User: The target is the putative HTH-type transcriptional regulator YybR, from bacteria.

Target sequence: MDDNLSLFGKCPVTTAQKVISGKWAIVIFYNLYSGTKRFGELQKLIPGITQAMLTSQLRSLEGYGLINRVVYPEVPPKVEYSLTEIGNKFIPVLKSLENWGSEYISYIKSEKK

Starting minibinder: SRDEPAFRDPREYLRAVKEGYRSLKRRLRRAGGEEARRLRAELAEGTRNFRADLRAQWRANFGTDEGMEEFLAAS

Folding the sequences together gives this model.
């Protein structure tokens, strides 16, 4: 399904929120930043993700234009996923989120002592 | 490999397979000795596994085996 139609007229923050709102979207970005991956590789790198959820998330991210899906004509065919140019531009945001997450984890630990 | 359940439709899969075979056959015509033996083995393995791999993709997309053999016959 092409979700880009539902983004028409929305503010930038709401648009970003929708794009990353899936439970696994950020984790998929993180694993694709390190390089091109095949489906099985992604599934192994993301504990707890089911085949159905990974399929759905990848189709959604592709529909937003954030990842590439490339089919190589081999025997058997090979399918690879990678970040697009605009997908790669999310990485600085991801790094900032990771930094904040580290601070928040420290905060939580200090509150439990 | 068999961990690729994400083909959009059987025509995409079949098209990729046909091009892969075409590429392998072209390389085999130019190869000799050990490379030719390796390419023949790769081709034989791919041929042996083709129907099972297609069936897996077909089931992932359609939830049944129904129609697969008719599709292959028409392709």
């Amino acid at each position: 399904m092409d979700d880009n139609l539902s983004l028409f007229g929305k503010c930038p923050v709401t648009t970003a929120q929708k794009v990353i709102s899936g439970k696994w979207a950020i984790v998929i970005f993180y694993n694709l930043y390190s390089g091109t991956k095949r489906f099985g590789e992604l599934q192994k790198l993301i504990p707890g993700i089911t085949q159905a959820m990974l399929t759905s998330q990848l189709r959604s991210l592709e529909g937003y234009g954030l990842i590439n899906r490339v089919v190589y004509p081999e025997v058997p065919p090979k399918v690879e996923y990678s970040l697009t140019e605009i997908g790669n531009k999310f990485i600085p945001v991801l790094k900032s989120l990771e930094n904040w997450g580290s601070e928040y984890i420290s905060y939580i630990k200090s509150e439990k002592k | 490999s068999r961990d690729e359940p994400a083909f959009r439709d059987p025509r995409e899969y079949l098209r990729a397979v046909k091009e892969g075979y075409r590429s392998l056959k072209r390389r085999l015509r130019r190869a000799g000795g050990e490379e030719a033996r390796r390419l023949r083995a790769e081709l034989a393995e791919g041929t042996r596994n083709f129907r099972a791999d297609l069936r897996a993709q077909w089931r992932a997309n359609f939830g049944t085996d129904e129609g697969m053999e008719e599709f292959l016959a028409a392709s």

All structures and binding changes here are computed by a model that assesses predicted interfaces, not measured.

What do E12S and G20L do to the binder?

Expert: The pair is computed to be unfavorable. In the starting design, the incumbent, E12 forms a salt bridge with target R69, while G20 grazes target P73, E74 and V75. The variant cannot be placed reliably. Serine gives up the charge and leucine may crowd the target loop, so either could be responsible.

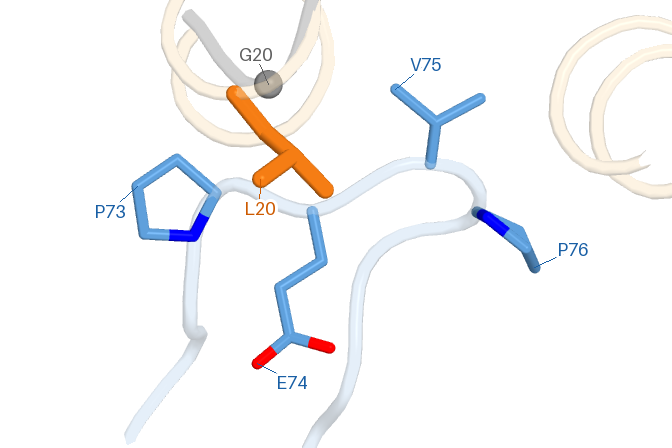
G20L overlaid on the earlier pose by target P73 to P76, with the old side chain gray, the new one orange and target residues blue. In every panel, a dashed line is a polar contact in that particular model; the text counts only contacts that most of the models share.

User: What about E12K with E19D?

Expert: This design is predicted to bind more weakly, and its position is uncertain. Both sites lie in the binder's first helix. Lysine would face target R69 with a like charge, and the shorter aspartate may not reach target P73 as E19 does. Their effects cannot be separated.

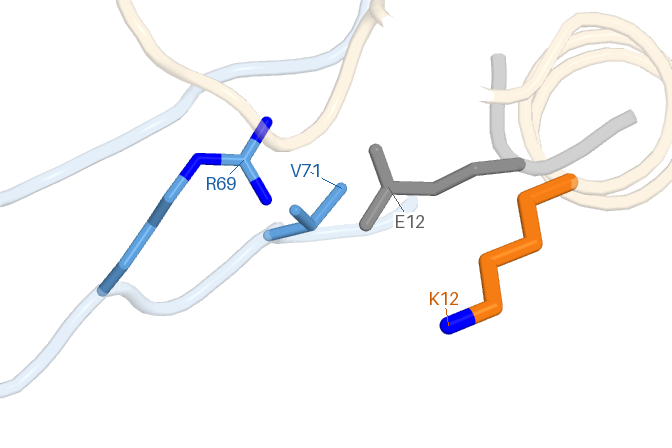
E12K overlaid on the earlier pose, with target R69 and V71.

User: And E12Q alone?

Expert: It is computed to be unfavorable, with no dependable binding arrangement. Glutamine keeps roughly the shape of glutamate but drops its charge, which suggests that the salt bridge with target R69 helps hold the binder in place.

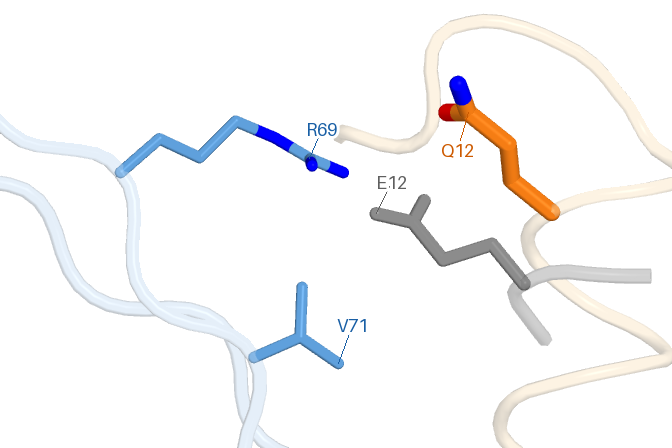
E12Q beside target R69 and V71.

User: How do R8A and Y21L fare?

Expert: Predicted binding is about unchanged, so the incumbent stays. Binder loop residue R8 pairs with target E62 but also sits near the positive R59 and R69. Alanine only brushes R59, perhaps shedding attraction and repulsion together. Binder L21 rests against target V75, as Y21 does.

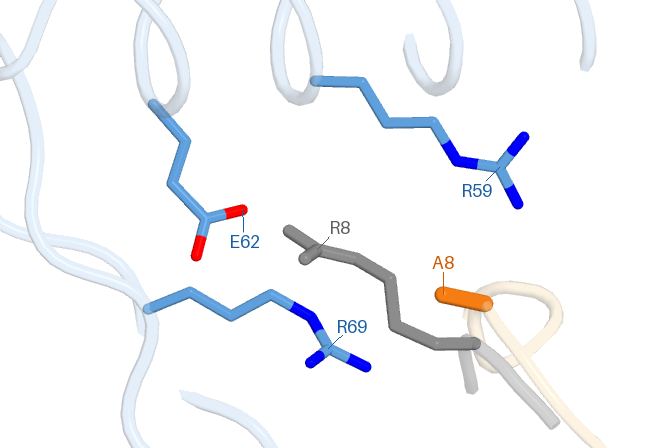
R8A with target R59, E62 and R69.

User: What if E12Q is combined with G20S?

Expert: Weaker binding is predicted, and the model finds no convincing placement. E12Q already does this alone, presumably by removing the charge facing target R69, so little can be said about serine at binder position 20.

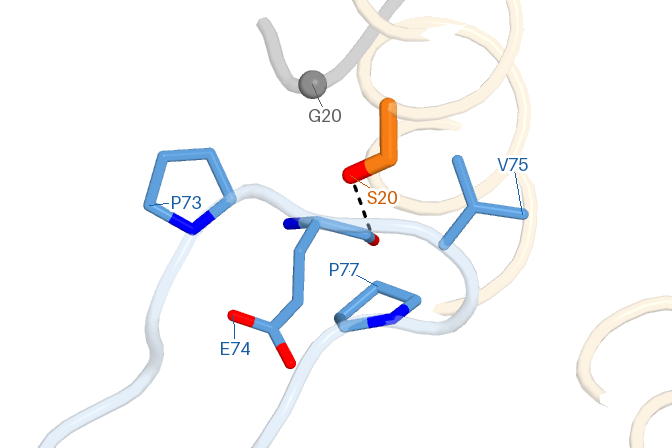
G20S near target P73, E74, V75 and P77.

User: What happens with D3E and F7K, in the binder's N-terminal loop?

Expert: Together they are computed to be unfavorable, leaving the complex poorly defined. D3 only skims target R38, F39 and G40, whereas F7 nestles against target V71, P77 and V79. A charged lysine on that nonpolar patch is the likelier cause, though it is not tested alone.

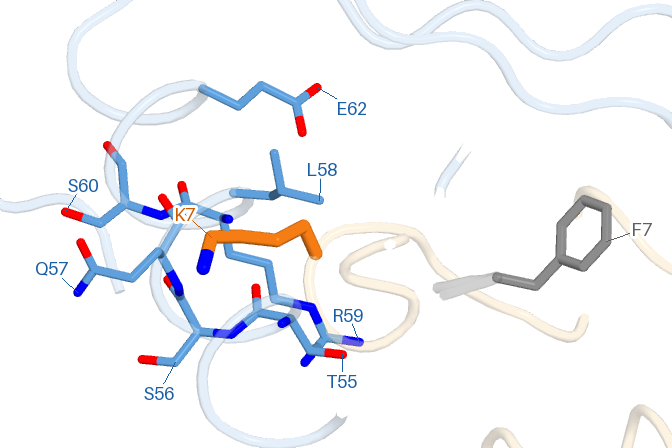
F7K overlaid on the earlier pose, with target T55 to S60 and E62.

User: What does G20H do by itself?

Expert: The design is predicted to bind more weakly and has no trustworthy placement. Glycine lies right beside target P73, E74 and V75, and a histidine ring probably lacks room there.

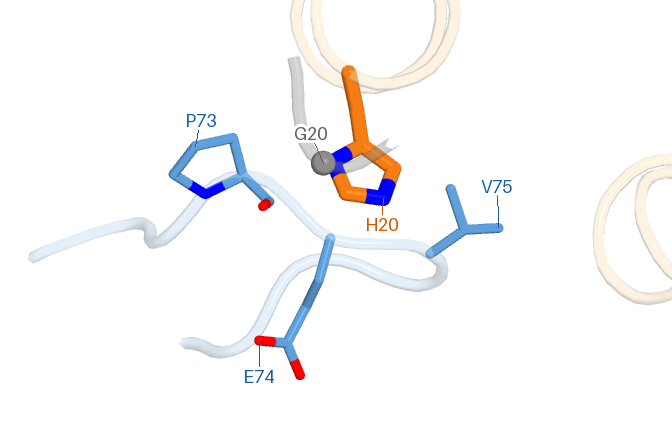
G20H with target P73, E74 and V75.

User: And Y21F?

Expert: This substitution is computed to be favorable, and the design becomes the incumbent. Phenylalanine keeps tyrosine's contact with target V75, and binder V17 now reaches V75 too. Dropping the hydroxyl while keeping the ring may suit this nonpolar neighbor. Leucine brought no net gain here, though it came with R8A.

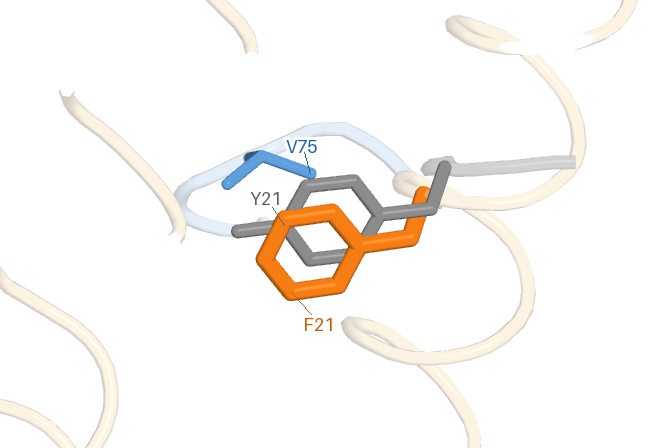
Y21F beside target V75.

User: Does S1E change anything?

Expert: It is computed to be essentially neutral and is not kept. Neither serine nor glutamate at the binder's N-terminus makes lasting contact with the target, so the added charge has no evident partner.

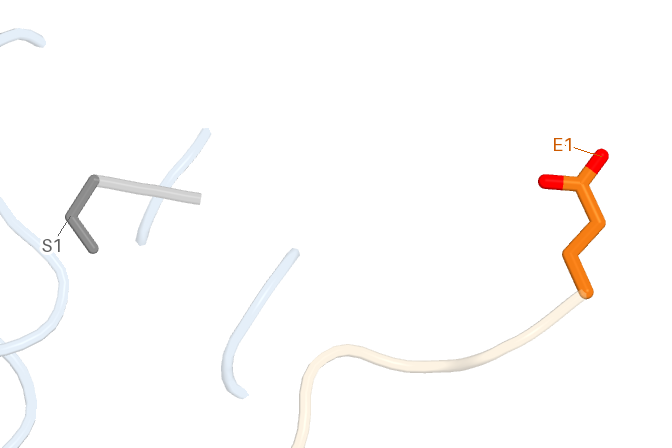
S1E, with the old binder overlaid on the new pose and no target residue close enough to draw.

User: What about G20P?

Expert: Much weaker binding is predicted, with no reliable placement. Glycine sits lightly against target P73, E74 and V75. Proline adds bulk, as histidine does, and it also lacks a backbone NH and could distort the binder's first helix.

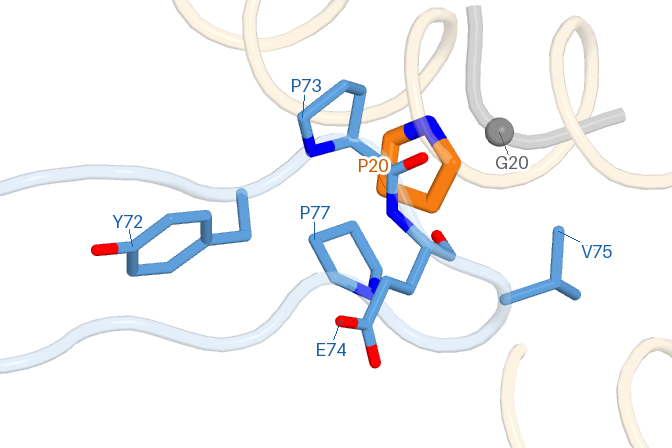
G20P overlaid on the earlier pose, with target Y72 to V75 and P77.

User: How does D3P with A60L turn out?

Expert: The design is predicted to bind more tightly and takes over as the incumbent. P3 gives up the faint contact of D3 with target F39, while L60, in the binder's second helix, just reaches target Q51. Binder E4 now lies against target R38, and binder F7 trades target V71 for K78. Proline may settle the loop, but neither substitution can be credited alone.

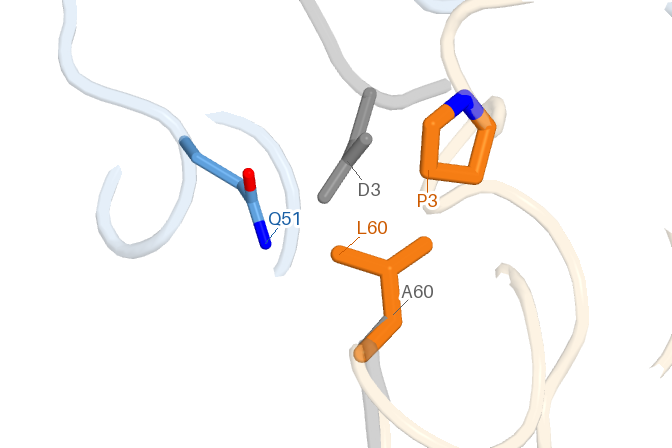
D3P and A60L with target Q51, the old binder overlaid on the new pose.

User: And E4D with E42K?

Expert: These are computed to be favorable, and both join the incumbent. Binder D4 keeps the salt bridge with target R38 but loses the close packing of E4 against R38 and F39, and its hydrogen bonds to the backbone of F39 and G40. Position 42, in the second helix, grazes target V75 either way. Binder A6 gains contact with target Y81. The contacts do not clearly explain the gain or show which substitution supplies it.

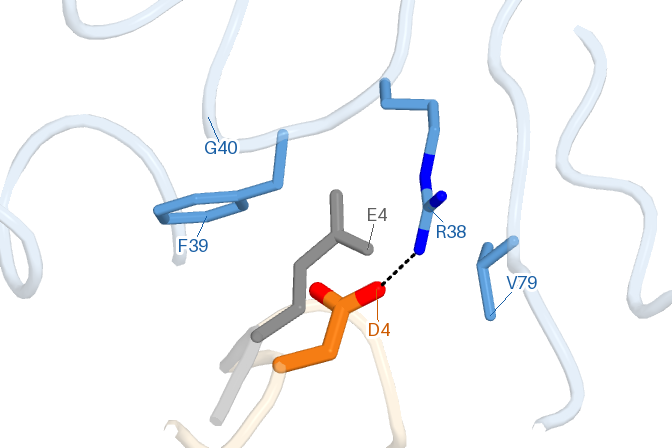
E4D with target R38, F39, G40 and V79.

User: What does V17Q do?

Expert: It is computed to be strongly unfavorable. Binder V17 sits against target V75 and P77, whereas glutamine makes no persistent contact and the binder shifts position. This nonpolar loop seems to need a compact hydrophobic partner.

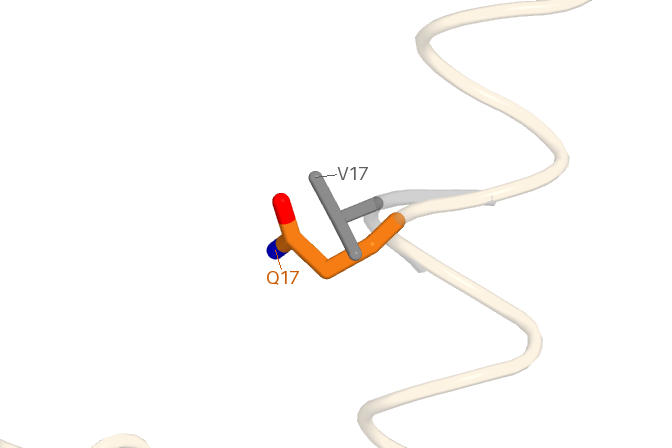
V17Q, with the old binder overlaid on the new pose and no target residue close enough to draw.

User: What about F7L together with R8A?

Expert: This design is predicted to bind far more weakly. Binder L7 still meets target P77 and V79, exchanging K78 for V71. A8 loses the salt bridge with target E62 and the contact with R69, along with the nearby like charges. R8A was tolerated alongside Y21L, which points toward the lost aromatic ring, but R8 may matter more in this incumbent.

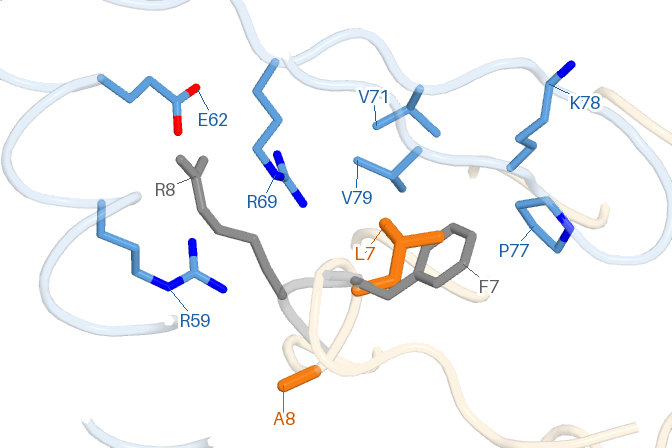
F7L and R8A with target R59, E62, R69, V71 and P77 to V79.

User: How do Y13P and G46A fare?

Expert: The computed effect is very unfavorable, and the binder's position becomes uncertain. Y13 leans on target P77, while G46, in the second helix, is at the edge of target V75. Proline removes the aromatic ring and may disturb the first helix, though crowding by alanine cannot be excluded.

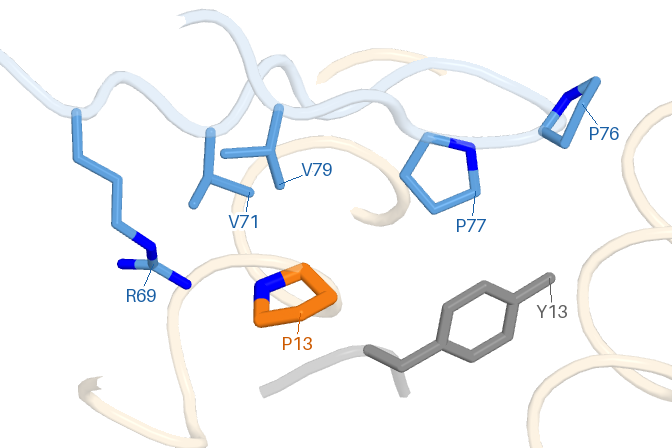
Y13P overlaid on the earlier pose, with target R69, V71, P76, P77 and V79.

User: And F7Q with G20R?

Expert: Far weaker binding is predicted, without a credible arrangement of the complex. In the incumbent, F7 covers target P77, K78 and V79, and the backbone of G20 hydrogen-bonds to that of target P73. Glutamine puts a polar group on a largely nonpolar patch, and arginine adds bulk at a close approach. Either could account for the loss.

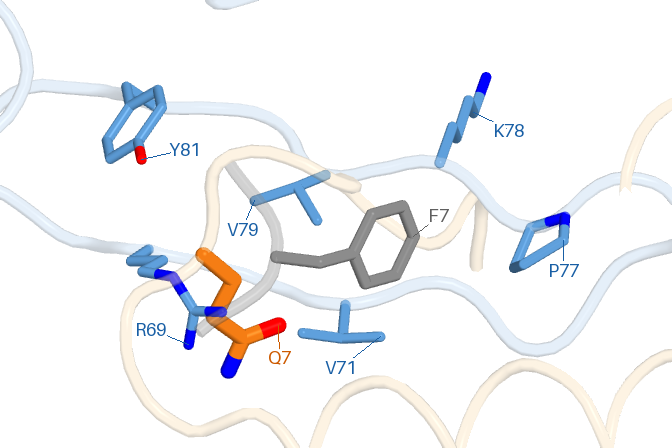
F7Q overlaid on the earlier pose, with target R69, V71, P77 to V79 and Y81.

User: Which design is best overall, and what does this target want from a binder?

Expert: The best design carries D3P, E4D, Y21F, E42K and A60L. It is predicted to bind far more tightly than the start, with a confidently modelled interface.

Its sequence: SRPDPAFRDPREYLRAVKEGFRSLKRRLRRAGGEEARRLRAKLAEGTRNFRADLRAQWRLNFGTDEGMEEFLAAS

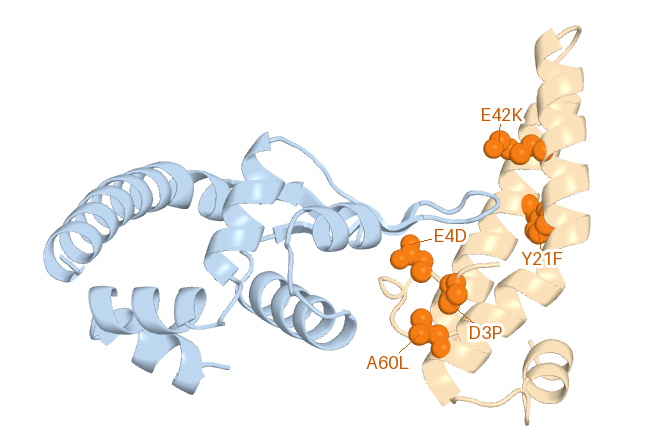
The final complex, target pale blue and binder pale orange, with side chains that differ from the start as orange spheres.

The predictions favor a largely nonpolar face around the target's P73 to P77 loop. Binder V17, F21 and L24 meet target V75, while Y13, A16 and V17 meet P77. Phenylalanine is preferred to tyrosine at binder position 21, and glycine at 20 appears to let the backbone approach target P73.

In the binder's N-terminal loop, they favor an aromatic F7 against target P77 to V79, with P5 and A6 against target F39. Acidic side chains suit the target's arginines, with binder E12 at R69 and D4 at R38, and the evidence is firmer for E12. Binder R8 pairs with target E62, but its importance is unresolved.

The predictions argue against removing the negative charge at binder position 12, putting a polar residue at 17, or placing bulk or proline at 20. Replacing F7 or putting proline at 13 also looks risky, although those substitutions appear only in pairs.